Student: My target is a Mut7-C RNAse domain-containing protein from Roseivirga: MRCSSGKIQYDSQQLAEDALIDQHIYKGFAEHQGPQNVYECRDCGYWHMTSKNAERLPRLQEMIDSGEMRKKQQASQWERRF

The starting binder is an antibody Fv, with each chain numbered sequentially: VH: EVQLQQSGAELVRPGALVKLSCKASGFPLIEYDLHWVKQRPEQGLEWIGWINPDTGDTIYDPRFRGKASITADTSSNTAYLQLSSLTSEDAAVYYCATKIYRNGISRNYWGQGTTLTVSA VL: DIQMTQSPSSLFASLGGKVTITCKASQDIDKYVAWFQHKPGKGPRLLIHYASTLAPGIPSRFSGSGSGRDYSFSISNLEPEDIATYYCLQLFTDPTFGGGTKLEIK

In silico complex, binder last:
């Protein structure tokens, strides 16, 4: 489903956050690339991702700091390459 | 049609060096990564390493560092596996493999294998 | 390096039956496992990737499941063409194969 803004609608904060993490893994974004957080849209009432003017999602920051994001990105690359 | 065509069987002496080839047809090798895999009848499959033919970058399993060297010649659309200081443990079938994305579908392709025999 | 412990090493089954093969990883590999079929004289054939996703053109009688460290692969409605050796491959780090399972059919 899409909001009138054209953004994908997520039914919950948890679903939006999971999707954000999955996108970082699959797309292989560098630390400052891609969506950085999620928010509840006041126009449609659903959750969206954002890359603008957002503090980074704590879960994303924790995965970056621990090296887990890099490991999962590498695994995703091996899976696609083999 | 996509194919990986590997060079023919080799019989070599211990301590020698051999270079096996894997010729790609139906796609440009420079655009796709390539893997080499070793298969011994009783030991199964072992990943040797990987190459990006565009950059020449390689990654090897630690057990094959110093044993294997992977190269690619994009002008001849051919990848190579060089094995040095051959021993009986190197006698195996060697496969090259790649994954090709076309028309929204990723497909895994393997060569037919090259048998290497090492005799005293 | 991640170790993949594949069980059993060999298997005997009847036509039309079902078999299940397991792989246990030495650490959590987050479903980054593939399953291959290997027949003598041919290169391996990809059957399953990302633990449970069928590769293109692979019939649904092949299936995979698992999470964390524990993964399973099954073949139902066994056919004579399923006589082969089967391998798991972890792709979470630099690739590592399991030890293989020879399947023989009566």
């Amino acid at each position: 489903m899409r909001c009138s803004s054209g953004k994908i609608q997520y039914d919950s904060q948890q679903l939006a956050e999971d999707a954000l993490i999955d996108q970082h893994i699959y797309k292989g974004f560098a630390e400052h690339q891609g969506p950085q957080n999620v928010y509840e849209c006041r126009d449609c009432g659903y959750w969206h991702m954002t890359s603008k003017n957002a503090e980074r999602l704590p879960r994303l920051q924790e995965m970056i700091d621990s090296g887990e994001m890099r490991k999962k990105q590498q695994a995703s690359q091996w899976e696609r390459r083999f | 049609e996509v194919q990986l065509q590997q060079s023919g069987a080799e019989l070599v002496r211990p301590g020698a060096l051999v270079k096996l080839s894997c010729k790609a047809s139906g796609f440009p090798l420079i655009e796709y990564d390539l893997h080499w895999v070793k298969q011994r009848p009783e030991q199964g499959l072992e990943w040797i390493g990987w190459i990006n033919p565009d950059t020449g970058d390689t990654i090897y399993d630690p057990r094959f560092r110093g044993k294997a060297s992977i190269t690619a010649d994009t002008s001849s659309n051919t990848a190579y596996l060089q094995l040095s200081s051959l021993t009986s443990e190197d006698a195996a079938v060697y496969y090259c493999a790649t994954k090709i994305y076309r028309n929204g579908i990723s497909r895994n392709y393997w060569g037919q294998g090259t048998t290497l025999t090492v005799s005293a | 390096d991640i170790q993949m412990t594949q069980s059993p090493s060999s298997l005997f089954a009847s036509l039309g039956g079902k078999v299940t093969i397991t792989c246990k990883a030495s650490q959590d590999i987050d479903k980054y496992v593939a399953w291959f079929q290997h027949k003598p004289g041919k290169g391996p054939r990809l059957l399953i990737h990302y633990a449970s996703t069928l590769a293109p053109g692979i019939p649904s009688r092949f299936s995979g499941s698992g999470s964390g460290r524990d993964y399973s692969f099954s073949i139902s409605n066994l056919e004579p063409e399923d006589i082969a050796t089967y391998y798991c491959l972890q792709l979470f780090t630099d690739p590592t194969f399991g030890g293989g399972t020879k399947l023989e059919i009566k």

How does it sit?

Tutor: Every structure and outcome here is a computed prediction, untested by experiment. The Fv holds the end of a target helix and the final residue, Phe82. Target Trp78 lies among heavy His35, Trp47, Trp50 and Ile59 and light Leu91 and Pro95. Phe82 meets heavy His35, Lys99 and Trp110 and light Phe36, Leu89 and Leu91. Heavy Asp33 forms a salt bridge with target Arg81, and light Asp30 with target Lys72.

We compare each trial with the template, meaning the best design so far.

Student: Is light D30Q worth synthesizing if I want tighter binding?

Tutor: No, it is predicted to bind worse. Asp30, in CDR-L1, pairs with target Lys72, and glutamine removes the negative charge. That may be the cost, though the variant has no reliable pose to inspect.

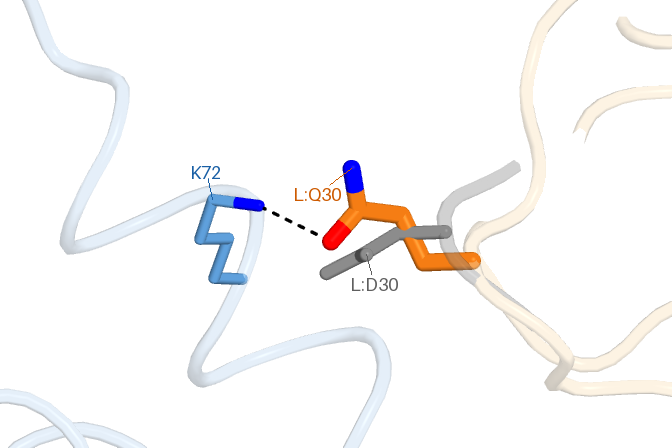
Light D30Q is shown near target Lys72, with the old side chain gray, the new one orange and target residues blue. Here and below, any dashes link polar atoms that lie close in one sampled model; only those that persist from model to model count as bonds in the text.

Student: After light Y50H, does the Fv bind more or less avidly?

Tutor: More avidly, the prediction says. Tyr50 in CDR-L2 only grazes target Glu79, whereas histidine rests against it and makes a hydrogen bond. The smaller, polar ring probably suits the carboxylate better. Elsewhere, light His49 loses its bond to Glu79 and heavy Lys99 its bond to the Phe82 backbone, while heavy Trp50 reaches target Arg81 and light Asp94 bonds to Trp78. This becomes the template.

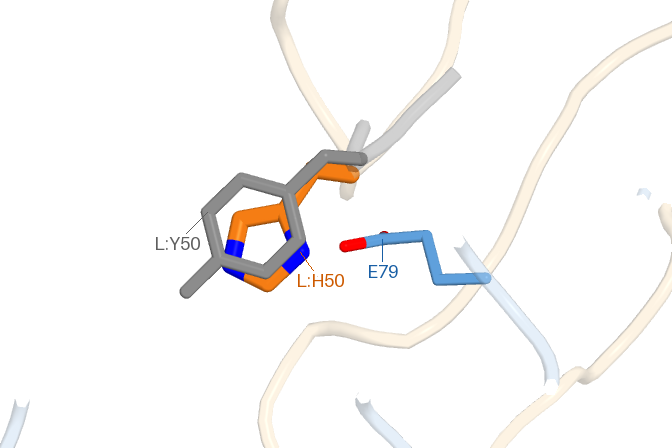
Light Y50H is shown with target Glu79.

Student: Do heavy D33Y, H35K and I59L with light L91N improve on the template?

Tutor: No, they are a large predicted step backward, with no dependable pose. Asp33 pairs with target Arg81, Ile59 touches Trp78, and His35 and Leu91 each contact both Trp78 and Phe82. Putting charged lysine and polar asparagine beside those rings could be costly, but no single substitution can be blamed.

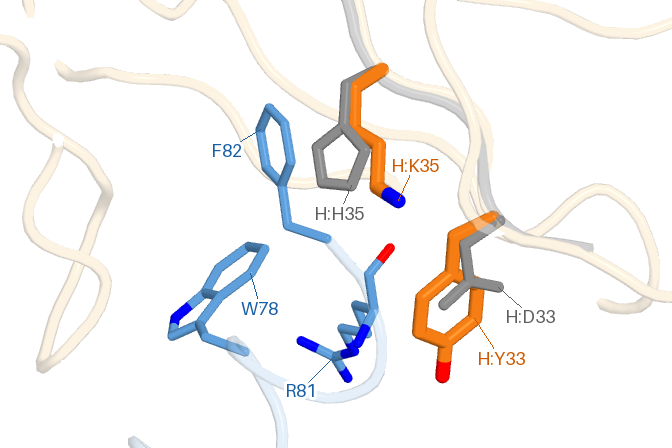
Heavy H35K and D33Y are overlaid on the earlier design's pose near target Trp78, Arg81 and Phe82.

Student: Up, down or flat: binding after heavy P28I, D33S, I100V and N108L?

Tutor: Up, as modelled, so all four enter the template. In CDR-H3, Asn108 hydrogen-bonds to the target's Phe82 backbone, while leucine offers that residue a nonpolar surface. Heavy Lys99 regains its bond to the Phe82 backbone and loses one to the Glu79 backbone. The contacts of heavy Trp110 with Phe82 and light Tyr32 with target Ser76 disappear.

Ser33 gives up the salt bridge and hardly reaches Arg81, and positions 28 and 100 make no steady contact before or after. Leu108 is a plausible contributor, but the gain belongs to the group.

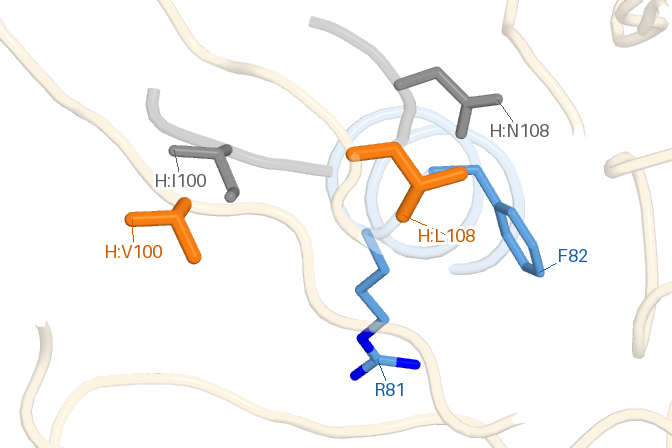
Heavy N108L and I100V are shown with target Arg81 and Phe82.

Student: Would heavy L108R be worth making?

Tutor: No, expect weaker binding. Arginine still lies against target Phe82 and adds a bond to its backbone, but heavy Lys99 switches from that backbone to Arg80's. The two positive side chains may compete, so the new hydrogen bond need not be a net gain.

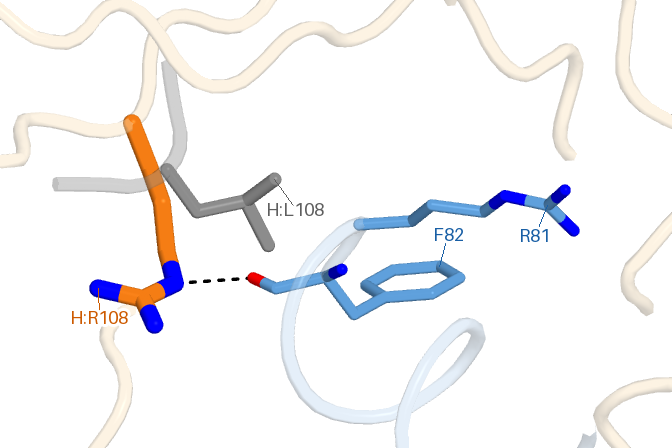
Heavy L108R is shown with target Arg81 and Phe82.

Student: With heavy W50Y and light Y32R, L91Y and P95L, is binding stronger or weaker?

Tutor: Much weaker in the prediction, which settles on no clear pose. Trp50 touches target Trp78 and Arg81, Tyr32 covers Ala75 and Glu79, and Leu91 and Pro95 meet both Trp78 and Phe82. Reshaping so much of the aromatic binding site at once probably spoils the fit.

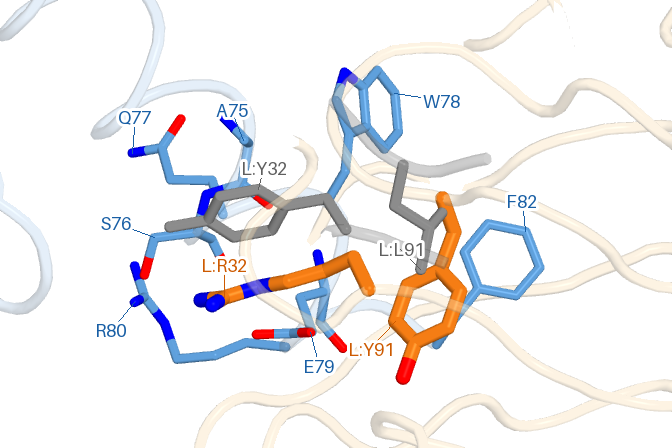
Light Y32R and L91Y are overlaid on the earlier design's pose along target Ala75 to Arg80 and Phe82.

Student: Is light D94P an improvement?

Tutor: Yes, a predicted improvement, and we carry it forward. Asp94 in CDR-L3 hydrogen-bonds to target Gln74 and Trp78, while proline makes no lasting contact. However, light Thr93 now bonds to Trp78, and light Asp30 and Phe92 settle against Lys72. Proline restricts the backbone, so I infer that it holds the loop in a shape that serves its neighbors.

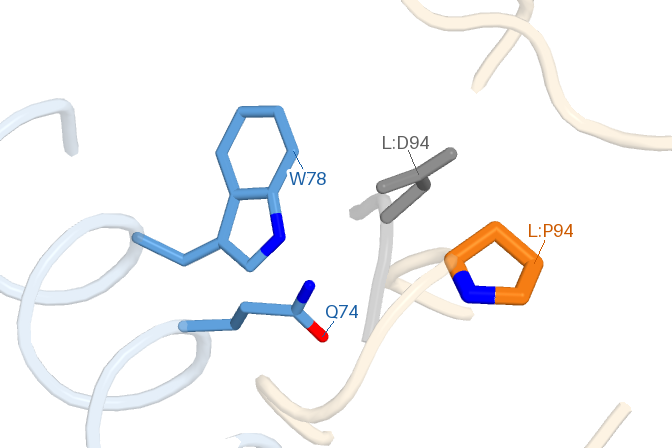
Light D94P is shown with target Gln74 and Trp78.

Student: Which way does binding go after light K31R, L91M, F92H and T93L?

Tutor: Far down, by the prediction, and the pose is uncertain. Lys31 only skims target Glu79, but Leu91 contacts Trp78, Glu79 and Phe82, and Phe92 spans Lys71, Lys72 and Ala75. Leucine also cannot make Thr93's side-chain hydrogen bonds. Several of these changes could contribute.

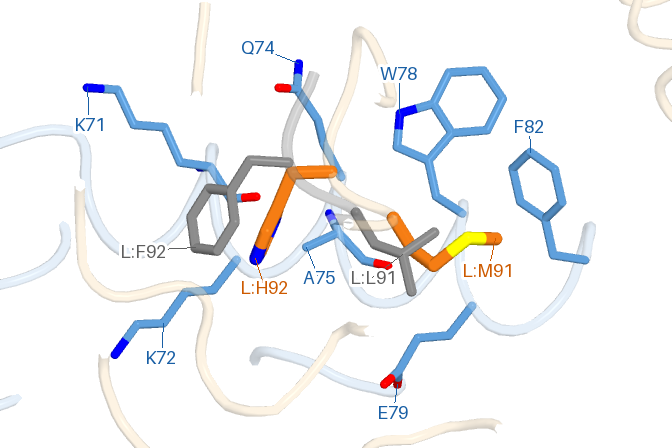
Light L91M and F92H are overlaid on the earlier design's pose near target Lys72, Ala75, Trp78, Glu79 and Phe82.

Student: Should I synthesize light Y32I, F92D, T93Y and P95I together?

Tutor: No, that variant is expected to bind far worse and has no trustworthy pose. It removes the Tyr32 and Phe92 rings from the target helix around Lys72 and Ala75, and replaces Thr93 and Pro95 beside Trp78. Aspartate might seem suited to the nearby lysines, but its own effect cannot be separated out.

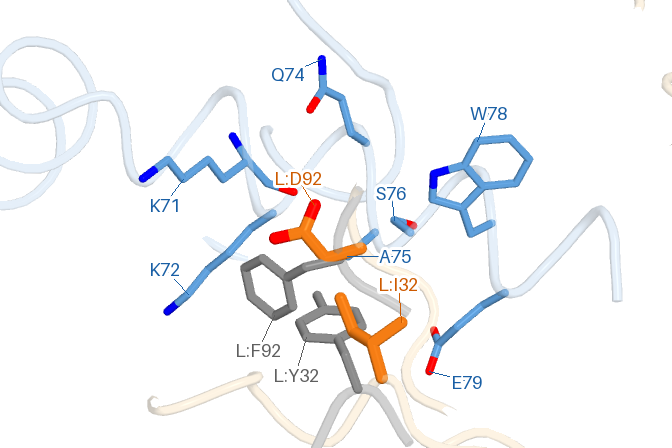
Light F92D and Y32I are overlaid on the earlier design's pose near target Lys71, Lys72, Ala75 and Glu79.

Student: Does light L91I alone make it bind more or less avidly?

Tutor: Far less avidly, the model suggests, and no convincing pose remains. Leu91 fits against target Trp78, Glu79 and Phe82. Isoleucine is just as large and nonpolar but branches closer to the backbone, so shape is probably what matters. The earlier groups that replace Leu91 also fare badly, which fits, though they do not isolate it.

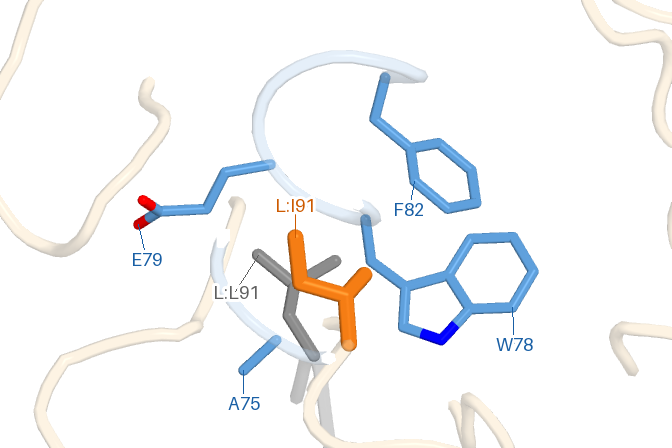
Light L91I is overlaid on the earlier design's pose near target Ala75, Trp78, Glu79 and Phe82.

Student: Does light P95R beat the template?

Tutor: No, it is a major predicted setback, without a reliable pose. Pro95 in CDR-L3 presents a compact, nonpolar ring to target Trp78 and Phe82. Arginine is long and charged, and it frees the backbone, so it may disrupt both the pocket and the loop.

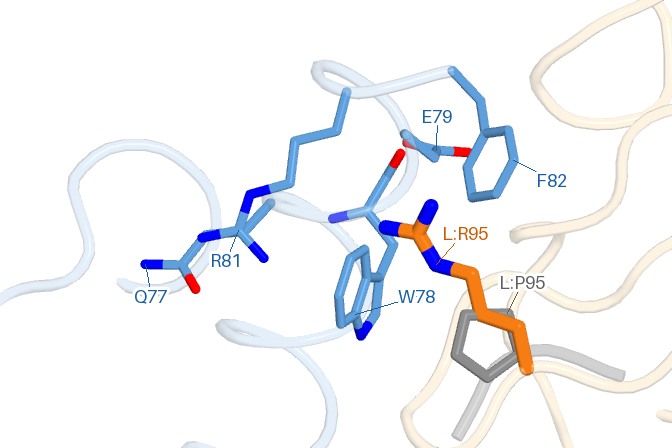
Light P95R is overlaid on the earlier design's pose near target Trp78, Arg81 and Phe82.

Student: And light P95Y: up, down or flat?

Tutor: Sharply down in the prediction, again with no settled pose. Tyrosine could in principle stack with Trp78 or Phe82, yet it is no substitute for proline's contacts with them. Arginine's charge therefore cannot be the whole story. Proline's small size or backbone constraint is the likelier requirement, consistent with the groups carrying leucine or isoleucine here.

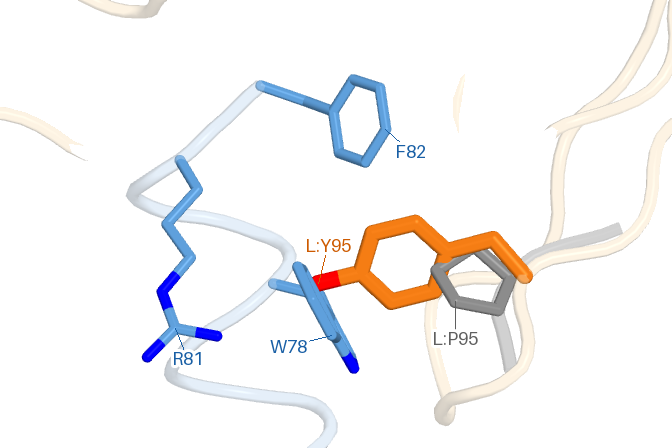
Light P95Y is overlaid on the earlier design's pose near target Trp78, Arg81 and Phe82.

Student: Are heavy H35E and K99Y with light D30W and L91Q worth making?

Tutor: No, computed binding is far worse and the placement is unclear. His35 and Lys99 bond to the target backbone at Arg81 and Phe82 respectively, Asp30 pairs with Lys72, and Leu91 lines the aromatic pocket. All four change together, and replacing either Asp30 or Leu91 alone already scores poorly, so this says little about the heavy positions.

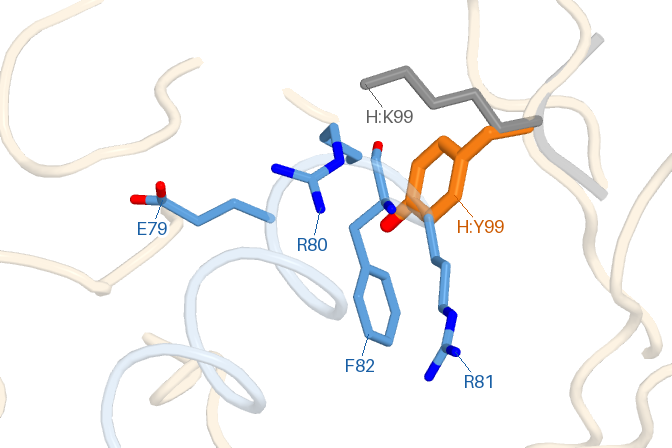
Heavy K99Y is overlaid on the earlier design's pose near target Glu79, Arg80, Arg81 and Phe82.

Student: After light L89M, is binding tighter or looser?

Tutor: Apparently neither; predicted binding is about the same. Methionine touches target Phe82 as leucine does, although light Leu91 loses contact with Glu79. This side of the pocket seems to accept another flexible, nonpolar side chain. The template keeps Leu89.

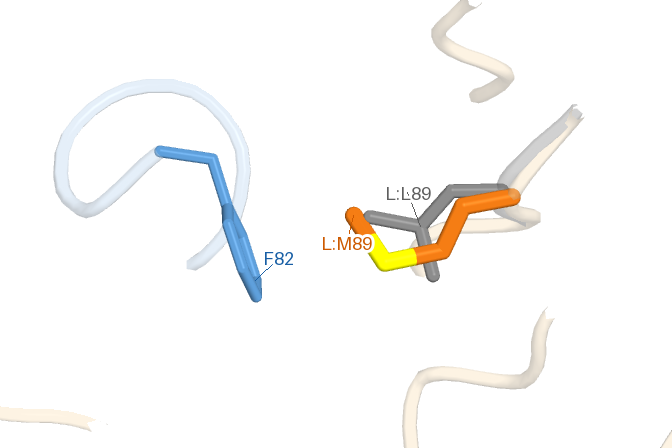
Light L89M is shown with target Phe82.

Student: Is light Y32F better than the template?

Tutor: No, it is predicted to be on par, so Tyr32 stays. Phenylalanine keeps the contacts with target Lys72, Ala75 and Glu79 and adds Ser76. The ring seems to do the work, with little help from the hydroxyl.

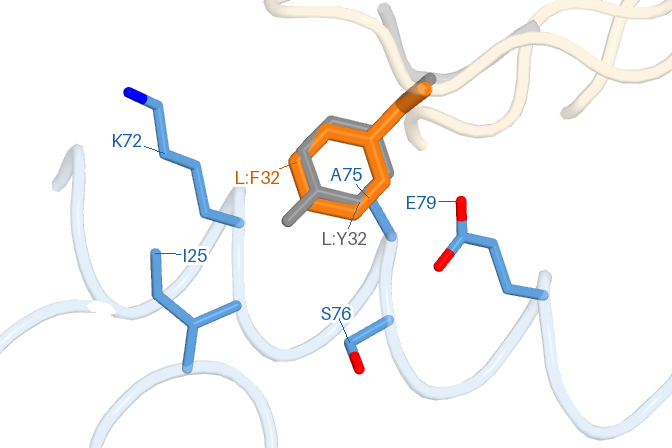
Light Y32F is shown with target Ile25, Lys72, Ala75, Ser76 and Glu79.

Student: Which design comes out best?

Tutor: The one with heavy P28I, D33S, I100V and N108L and light Y50H and D94P. It has a confidently modelled interface and is predicted to bind far better than the start: VH: EVQLQQSGAELVRPGALVKLSCKASGFILIEYSLHWVKQRPEQGLEWIGWINPDTGDTIYDPRFRGKASITADTSSNTAYLQLSSLTSEDAAVYYCATKVYRNGISRLYWGQGTTLTVSA VL: DIQMTQSPSSLFASLGGKVTITCKASQDIDKYVAWFQHKPGKGPRLLIHHASTLAPGIPSRFSGSGSGRDYSFSISNLEPEDIATYYCLQLFTPPTFGGGTKLEIK

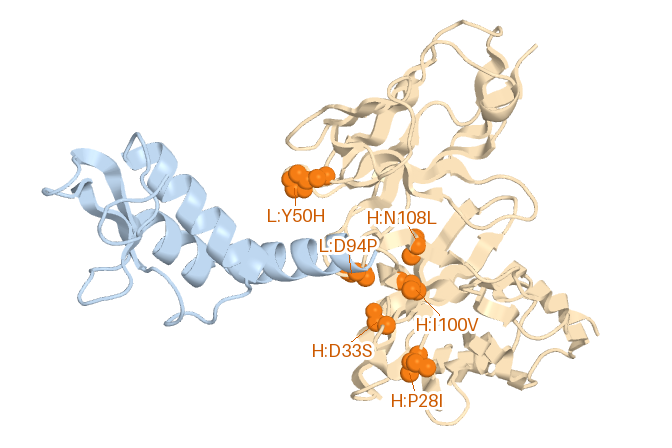
The final complex shows the target in pale blue, the binder in pale orange and side chains that differ from the start as orange spheres.

Student: So what does this target want from a binder?

Tutor: The predictions favor a close-fitting, largely nonpolar pocket for target Trp78 and Phe82. Light Leu91 and Pro95 meet both rings. Heavy Trp47, Trp50 and Ile59 surround Trp78, while light Phe36, leucine or methionine at light 89, and heavy Leu108 surround Phe82. Heavy His35 and Lys99 hydrogen-bond to the target's terminal backbone.

Along the helix, they favor light Asp30 for Lys72, light His50 for Glu79, aromatic rings at light 32 and 92, and light Pro94 with Thr93 bonding to Trp78. The best design manages without a salt bridge to Arg81.

Avoid neutralizing light Asp30, putting arginine at heavy 108, or replacing light Pro95 with something bulky. Leave light Leu91 alone too, since even isoleucine carries a large predicted cost.